Editing a minibinder against an EthD domain-containing protein

A phenylalanine projects from a helix of the target, an EthD domain-containing protein from Actinomycetes, into a site built from helices and neighbouring strands. An 82-residue minibinder is modelled against this site. All structures and binding outcomes here come from computation, and none has been measured in an experiment.

Target sequence: MPKLIGLFHRKDGLSAAEFRDYYENHHAPFAMSHFAHLFASYTRNYVDAPYADDGAPSHHDGVDVVTEIVFHDESAMHEMFAMAEQDPSLRGAIAADEAAFMNREANRILLVTDHESSAGPGPAEY

Starting binder sequence: SDEELEEFEMTVRILRRFIEHRKKRLERELKEDPDDEEAQEELKELKRLQKRFDEVVDNYDDDKEAFEDYSAFLLNYLFPGL

This is the structural model for those sequences.
Amino acid sequence: MPKLIGLFHRKDGLSAAEFRDYYENHHAPFAMSHFAHLFASYTRNYVDAPYADDGAPSHHDGVDVVTEIVFHDESAMHEMFAMAEQDPSLRGAIAADEAAFMNREANRILLVTDHESSAGPGPAEY
Amino acid sequence: SDEELEEFEMTVRILRRFIEHRKKRLERELKEDPDDEEAQEELKELKRLQKRFDEVVDNYDDDKEAFEDYSAFLLNYLFPGL
């Protein structure tokens, strides 16, 4: 199952909370409304501990969210790309929604392969 | 390794199909407006990028880093985010 990783950065002037609220309440639902049938999973991993801040939100060069999309198969990934290529309104809507809360110049997309170790039994308790 | 070969082949399939989708879109736009200079330049650039991709694919065994770097660039050129 093909997997994409997005390393995304919040738009200048947004707090981490505002960025998360927009992604969870606007952008992710928008993406799901068009592409949910193609996704085996769609996960946003927000960075909880900004590396350069002593407890206050700040701008820094780090990644604000690691987004994971797993497609059912290669055909599903190609269908998503084809849908956007074939529909200028959808392309424009995606770009406009991303521009509302992301620093798109800093964003990176990775095509990845998962390698997983077996889970352990967990810590012994006493 | 067999896993490395499978990952290479998958990446090549995906990016070639993405190039095909973009090329078909640009060709359609130029059919509707043959004087669209932006679409003309985008198609010219896409063909140049495709040629370079084919070169790094052909040279994979000799320079895997060139393939990996160019594939990452090309993915981001074709798919700017979601």
């Amino acid at each position: 199952m093909p997997k994409l990783i997005g390393l995304f950065h919040r738009k200048d002037g947004l707090s981490a909370a505002e960025f998360r609220d927009y992604y969870e309440n606007h952008h992710a639902p928008f993406a799901m409304s068009h592409f949910a049938h193609l996704f085996a999973s769609y996960t946003r991993n927000y960075v909880d501990a900004p590396y350069a801040d002593d407890g206050a939100p700040s701008h820094h060069d780090g990644v604000d969210v690691v987004t994971e999309i797993v497609f059912h198969d290669e055909s599903a990934m190609h269908e998503m790309f084809a849908m956007a290529e074939q529909d200028p309104s959808l392309r424009g809507a995606i770009a406009a929604d991303e521009a509302a809360f992301m620093n798109r110049e800093a964003n990176r997309i990775l095509l990845v392969t998962d390698h997983e170790s077996s889970a352990g039994p967990g810590p012994a308790e006493y | 390794s067999d896993e490395e070969l499978e990952e290479f082949e998958m990446t090549v399939r995906i990016l070639r199909r993405f190039i095909e989708h973009r090329k078909k879109r640009l060709e359609r736009e130029l059919k509707e407006d043959p004087d669209d200079e932006e679409a003309q330049e985008e198609l010219k650039e896409l063909k140049r990028l495709q040629k370079r991709f084919d070169e790094v694919v052909d040279n994979y065994d000799d320079d895997k880093e060139a393939f990996e770097d160019y594939s990452a660039f090309l993915l981001n050129y074709l798919f700017p985010g979601l």

The phenylalanine is target F81, and the binder approaches it with F18 on helix 1 and F79 in the C-terminal loop. Helix 1 runs past target E74, M77, H78 and E85, while helix 3 lies against the strand carrying target R108 to L111. Every edit is in the binder, and each mutant is made from, and compared with, the best design so far, the incumbent.

Mutant 1. R17T+R22S is predicted to weaken binding. On helix 1, threonine still rests against target H78, as R17 does. The clearer change is at position 22, where the arginine's packing and salt bridge with target E85 give way to a serine hydrogen bond. Losing the charge pair is the likelier cost, though the edits are not tested apart. The starting design remains the incumbent.

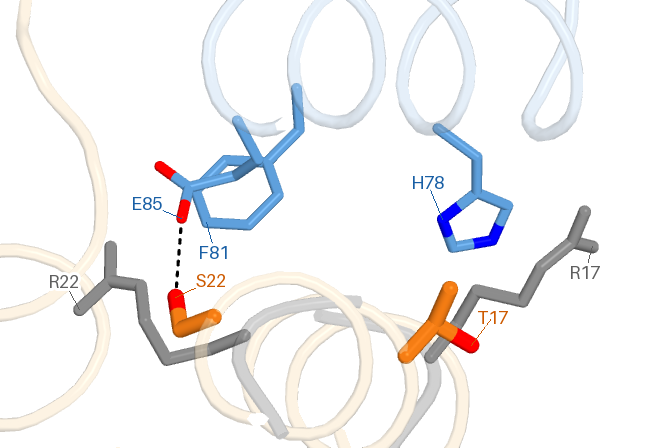
R17T+R22S beside target H78, F81 and E85, with old side chains in gray, new ones in orange and target residues in blue. These views use one predicted model apiece and draw its polar contacts as dashes; the text follows the consensus of the predictions, so the two can differ.

Mutant 2. With F18S+E29P, computed binding goes down sharply. F18 covers target M77, H78 and F81, whereas serine leaves that patch and hydrogen bonds to target E85. Proline removes the salt bridge from binder E29 to target R91 and may also distort helix 1. Binder R25 loses its bridge to target E85 as well. Either edit could be responsible, and neither is kept.

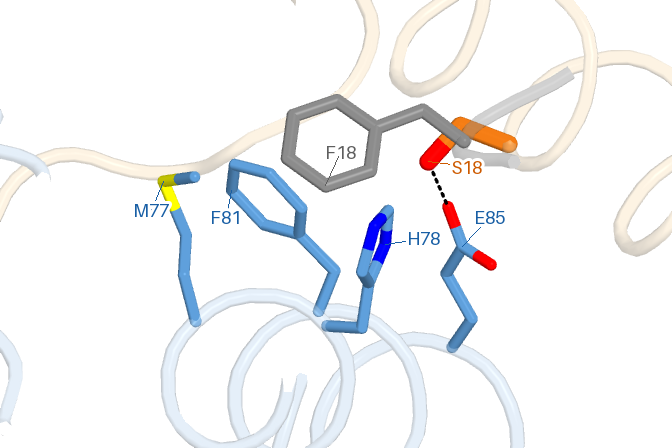
F18S with target M77, H78, F81 and E85.

Mutant 3. F18M leaves predicted binding about the same. Methionine keeps the contact with target F81 but gives up those with M77 and H78. A flexible hydrophobic side chain seems able to stand in for the ring, which suggests that F81 is the more important partner here. With nothing gained, F18 stays.

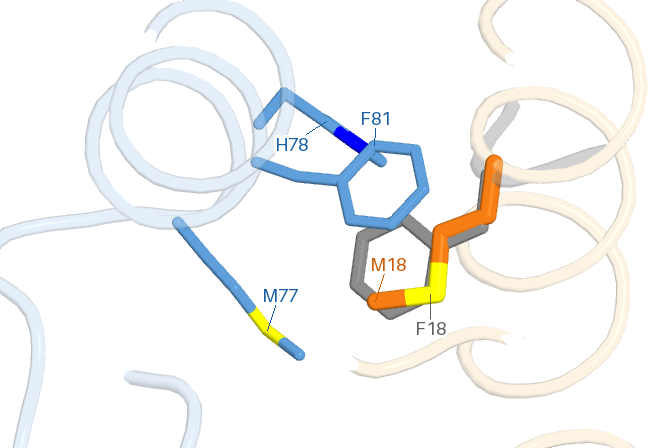
F18M with target M77, H78 and F81.

Mutant 4. E7D+R25Q makes no appreciable difference to computed binding. The shorter acid at position 7 hydrogen bonds to target T113 instead of H115. Glutamine at 25 only grazes target E85, so the arginine's salt bridge is gone, but so is its positive charge next to target R91. That loss and that relief may roughly cancel. The incumbent is unchanged.

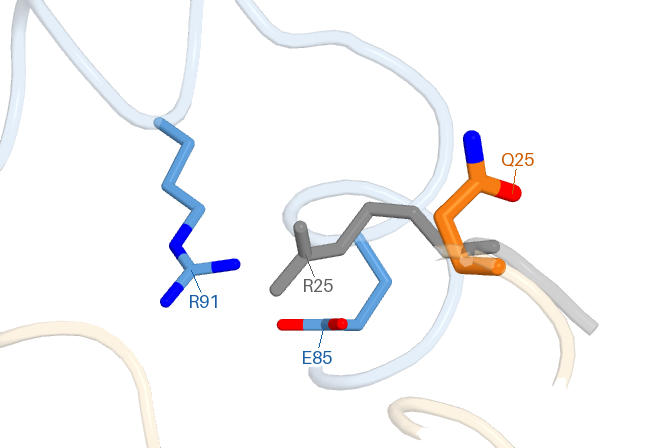
R25Q with target E85 and R91.

Mutant 5. E7D alone is also expected to bind about as well as the incumbent. Aspartate packs against target T113, as glutamate does, and again moves its hydrogen bond there from H115. This polar edge appears to accept either acid. The result also implies that R25Q is close to neutral, with no sizeable effect of E7D masking it. E7 is retained.

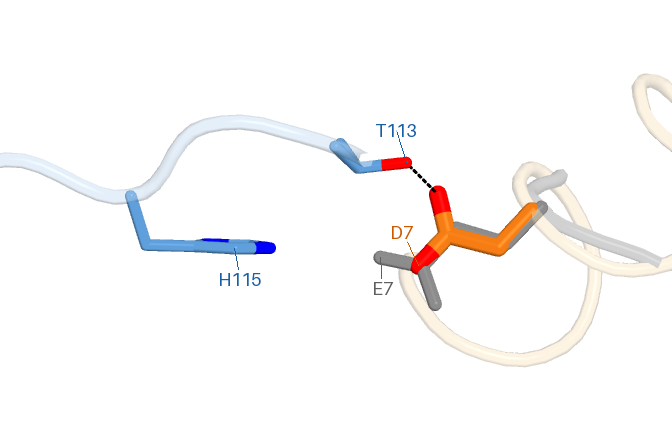
E7D with target T113 and H115.

Mutant 6. For N76I, predicted binding holds level. On helix 3, N76 lies against target R108 and I109 and hydrogen bonds to the I109 backbone. Isoleucine cannot make that side-chain bond. It packs on target N107 and I109, while its own backbone hydrogen bonds to target R104. The exchange looks even, and the edit is not adopted.

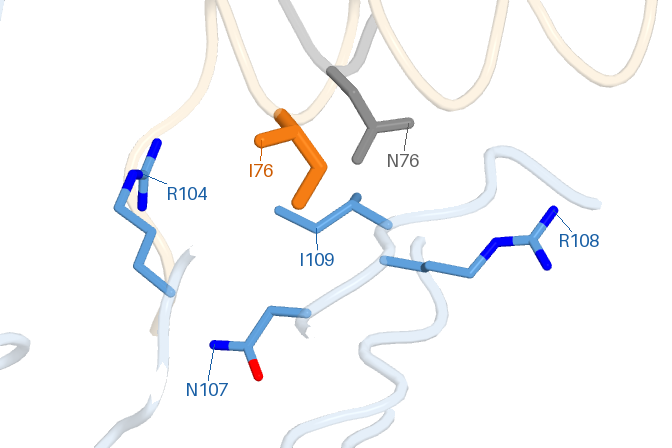
N76I with target R104, N107, R108 and I109.

Mutant 7. H21I is predicted to strengthen binding. The histidine on helix 1 touches only target A82, but isoleucine also reaches target F81 and E85. A branched aliphatic side chain plausibly suits the edge of the phenylalanine ring better than a polar imidazole, which is more costly to take out of water. Although binder I14 loses contact with target H78, this mutant becomes the incumbent.

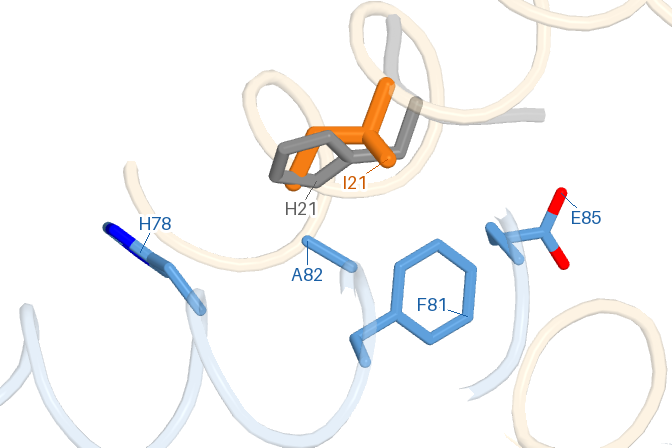
H21I with target H78, F81, A82 and E85.

Mutant 8. R22W+R25A is expected to be a much weaker binder. Tryptophan spreads across target F81, E85 and R91, and alanine makes no lasting contact. Together the edits remove the salt bridges that these arginines make to target E85, and the added aromatic surface apparently cannot compensate for leaving that carboxylate without its partners. The H21I design stands.

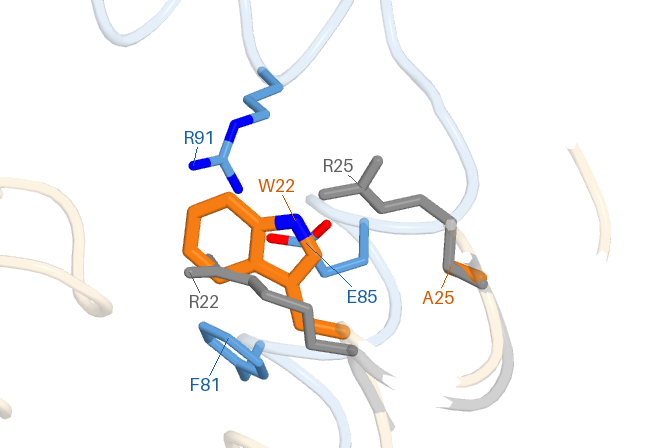
R22W+R25A with target F81, E85 and R91.

Mutant 9. Computed binding goes up with I14Y+N76Y. On helix 1, Y14 keeps the isoleucine's contacts with target M77 and L111 and adds packing and a hydrogen bond with target E74. On helix 3, Y76 reaches beyond the asparagine's partners, target R108 and I109, to F8, E98, R104 and N107, hydrogen bonding to E98 and R104. The asparagine's bond to the target I109 backbone goes, but binder A72 now makes a backbone-to-backbone bond there. Each tyrosine seems suited to a surface that mixes nonpolar and charged groups, though their shares of the gain cannot be separated. Both are carried forward.

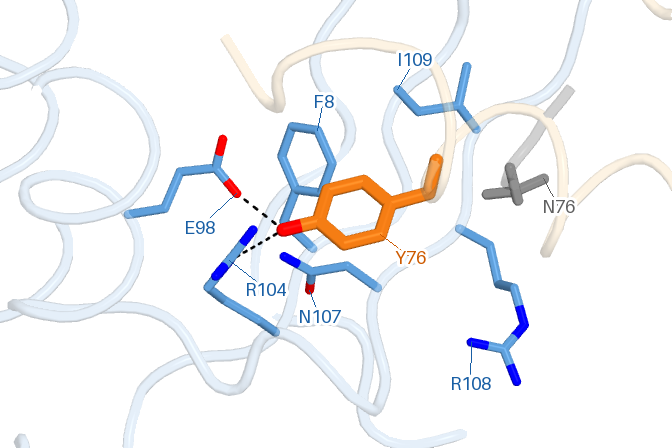
N76Y with target F8, E98, R104, N107, R108 and I109.

Mutant 10. L78W+G81Y is predicted to weaken binding severely. At the end of helix 3, tryptophan packs on target F81, which the leucine hardly reaches. In the binder's loop, the backbone of G81 hydrogen bonds to target H27 and E98. Tyrosine keeps only the E98 bond and settles against target F35, M80 and I94, while binder L82 loses contact with target A31 and F35. The added bulk may crowd the loop out of its seat, though either edit could be at fault. Both are dropped.

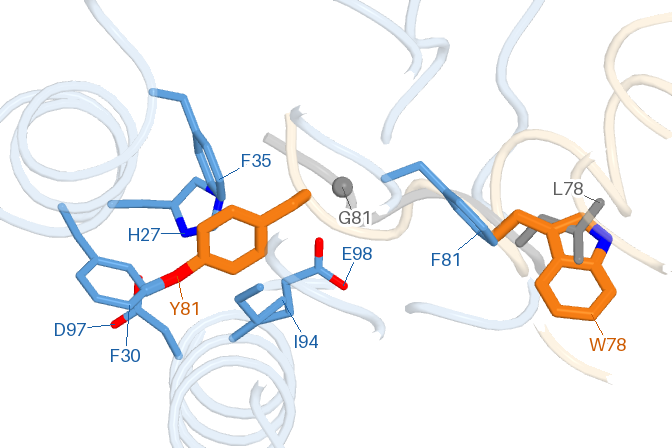
L78W+G81Y with target H27, F30, F35, F81, I94, D97 and E98.

Mutant 11. F18M, now alongside Y14, I21 and Y76, again has little effect on computed binding. Phenylalanine in this incumbent touches target H78 and F81, and methionine holds only F81. Binder Y14 also stops packing on target E74, at no evident cost. The tolerance for methionine thus carries over to a new background, and the incumbent keeps F18.

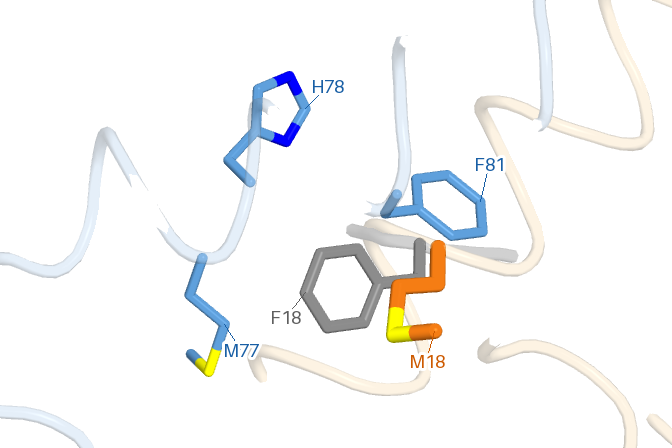
F18M with target M77, H78 and F81.

Mutant 12. Y76F is expected to be a weaker binder. This edit removes only the hydroxyl. The ring still packs on target F8, R104, N107, R108 and I109, but it loses contact with E98, and the hydrogen bonds to E98 and R104 disappear. The hydroxyl therefore seems to contribute in its own right. That would also help explain why the purely hydrophobic isoleucine brings no predicted gain here. Y76 stays.

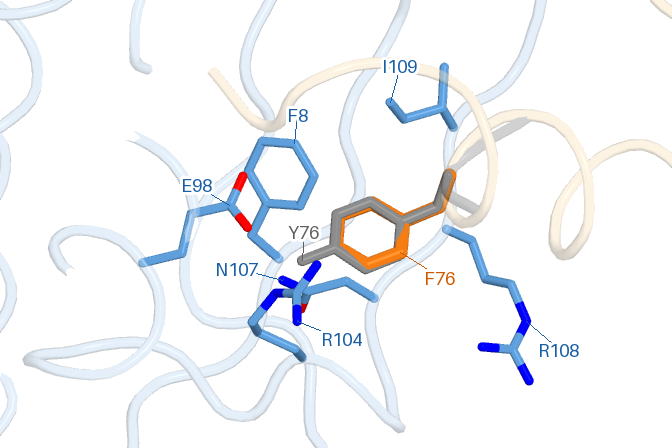
Y76F with target F8, E98, R104, N107, R108 and I109.

Mutant 13. R22L sends computed binding far down. Leucine merely brushes target F81 and E85, where arginine packs against E85 and pairs with its charge. The binder's loop also suffers, as G81 loses its hydrogen bond to target H27. This single edit isolates position 22, and with the serine and tryptophan mutants it points to the salt bridge as an anchor, even with R25 still present. The arginine is kept.

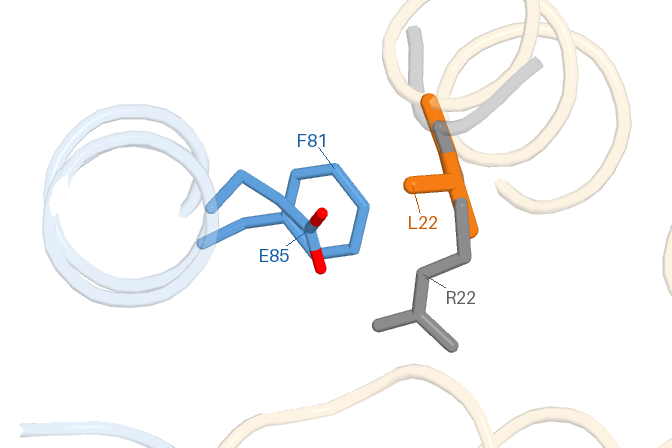
R22L with target F81 and E85.

Mutant 14. E3D leaves predicted binding essentially where it is. Near the start of helix 1, glutamate lies against target H115, and the shorter aspartate scarcely reaches it. This peripheral contact probably contributes little, and the incumbent carries on with E3.

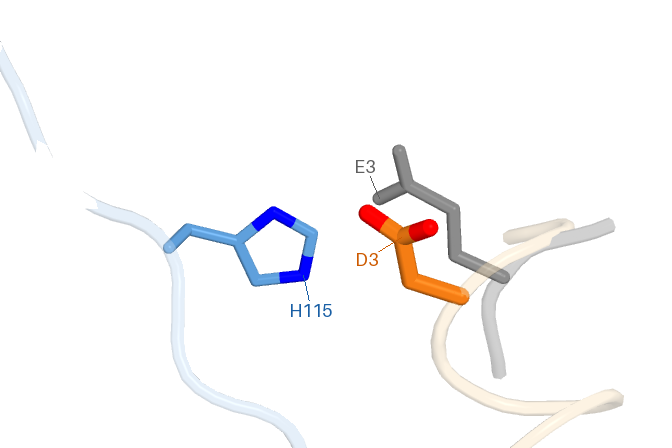
E3D with target H115.

Mutant 15. M10R+F18Y is predicted to strengthen binding. Arginine preserves the methionine's packing on target L111 and adds hydrogen bonds to target T113 and the backbone of V112. Y18 keeps target H78 and F81, regains M77 and hydrogen bonds to H78. Each edit keeps a body suited to packing and adds a polar tip that finds a partner, a plausible reason for the gain, although neither can be credited alone. At the far end, binder L82 picks up target L4 and F8. This mutant is the new incumbent.

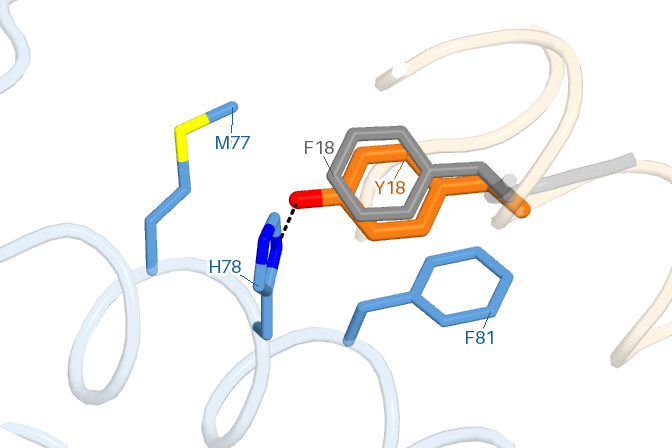
F18Y with target M77, H78 and F81.

Mutant 16. With Y18S, computed binding goes down. Serine still touches target F81 but loses M77 and H78, including the hydrogen bond to H78. Neighbouring binder Y14 also lets go of target E74 and L111. Since methionine can replace phenylalanine here while also touching only F81, the position seems to need bulk, perhaps partly to support Y14. A hydroxyl on a short side chain is no substitute, and Y18 stays.

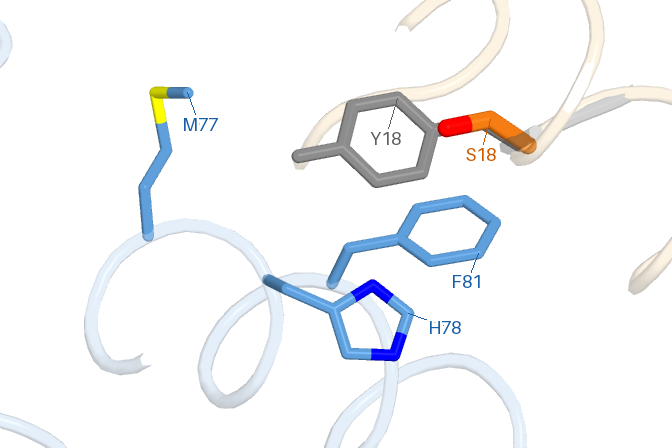
Y18S with target M77, H78 and F81.

Mutant 17. Y18M+Y76N is expected to be a far weaker binder. Methionine retains only target F81. Asparagine returns to target R108 and I109 and recovers its bond to the I109 backbone, but abandons F8, E98, R104 and N107. Binder R10 also loses its hold on target L111 and V112. The drop fits the earlier evidence for Y76, although the cost cannot be divided between the edits. The incumbent keeps its tyrosines.

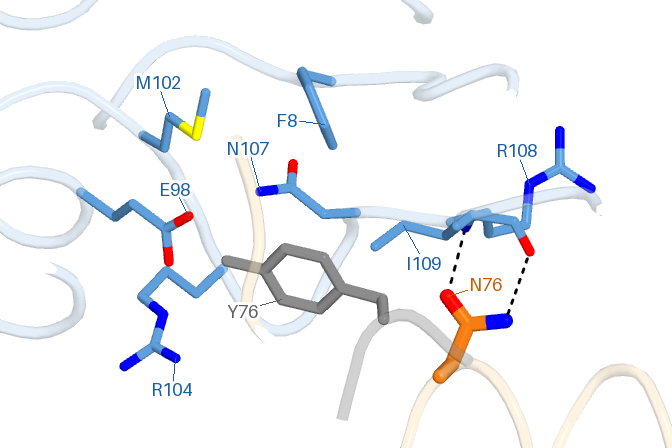
Y76N with target F8, E98, M102, R104, N107, R108 and I109.

Mutant 18. R25F is predicted to weaken binding greatly. Phenylalanine leaves target E85 and R91 for target P88, and the salt bridge from binder E29 to target R91 is lost too. Binder R22 now sits close to the like charge of target R91. Because glutamine is tolerated at 25, losing the arginine's own bridge is unlikely to be the whole explanation. A bulky nonpolar ring more probably upsets the surrounding charge network. The edit is discarded.

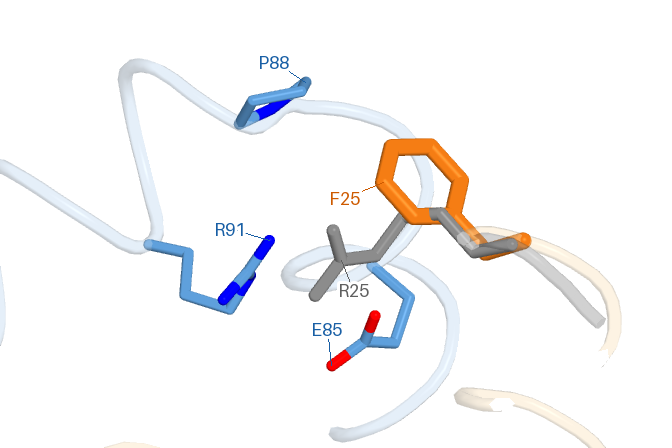
R25F with target E85, P88 and R91.

The best design overall is mutant 15, which carries M10R+I14Y+F18Y+H21I+N76Y. It is expected to bind far more strongly than the starting design, and its interface is modelled with confidence.

Final binder sequence: SDEELEEFERTVRYLRRYIEIRKKRLERELKEDPDDEEAQEELKELKRLQKRFDEVVDNYDDDKEAFEDYSAFLLYYLFPGL

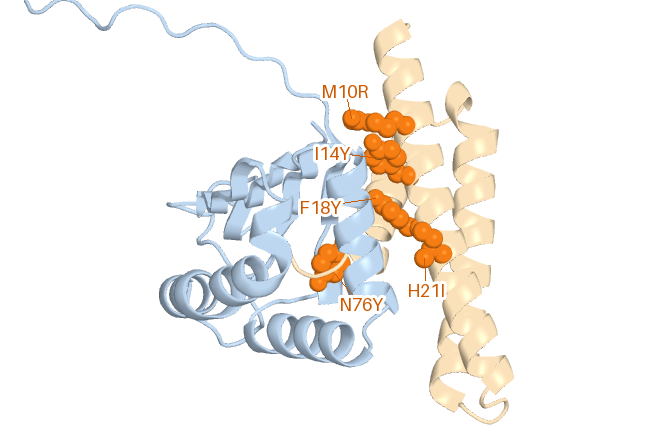
The final complex, with the target in pale blue, the binder in pale orange and side chains that differ from the start as orange spheres.

Against this target, the predictions favor hydrophobic cover around target F81, with polar groups placed to meet the residues nearby. That means isoleucine at binder position 21 and a large side chain at 18, where tyrosine also reaches target H78. On helix 3 they favor tyrosine at 76, with its ring against target F8 and I109 and its hydroxyl towards E98 and R104. Binder R10 and Y14 follow the same pattern of packing with a polar tip, though each is supported only as part of a pair. Binder F79 and L82 fill further hydrophobic surface but are never edited.

At target E85, the predictions favor arginine at binder position 22 and a polar side chain, arginine or glutamine, at 25. Binder positions 3 and 7 tolerate either acid. They argue against shrinking position 18 to serine, removing the hydroxyl at 76, putting hydrophobic residues at 22 or 25, and adding large aromatics at 78 and 81 together.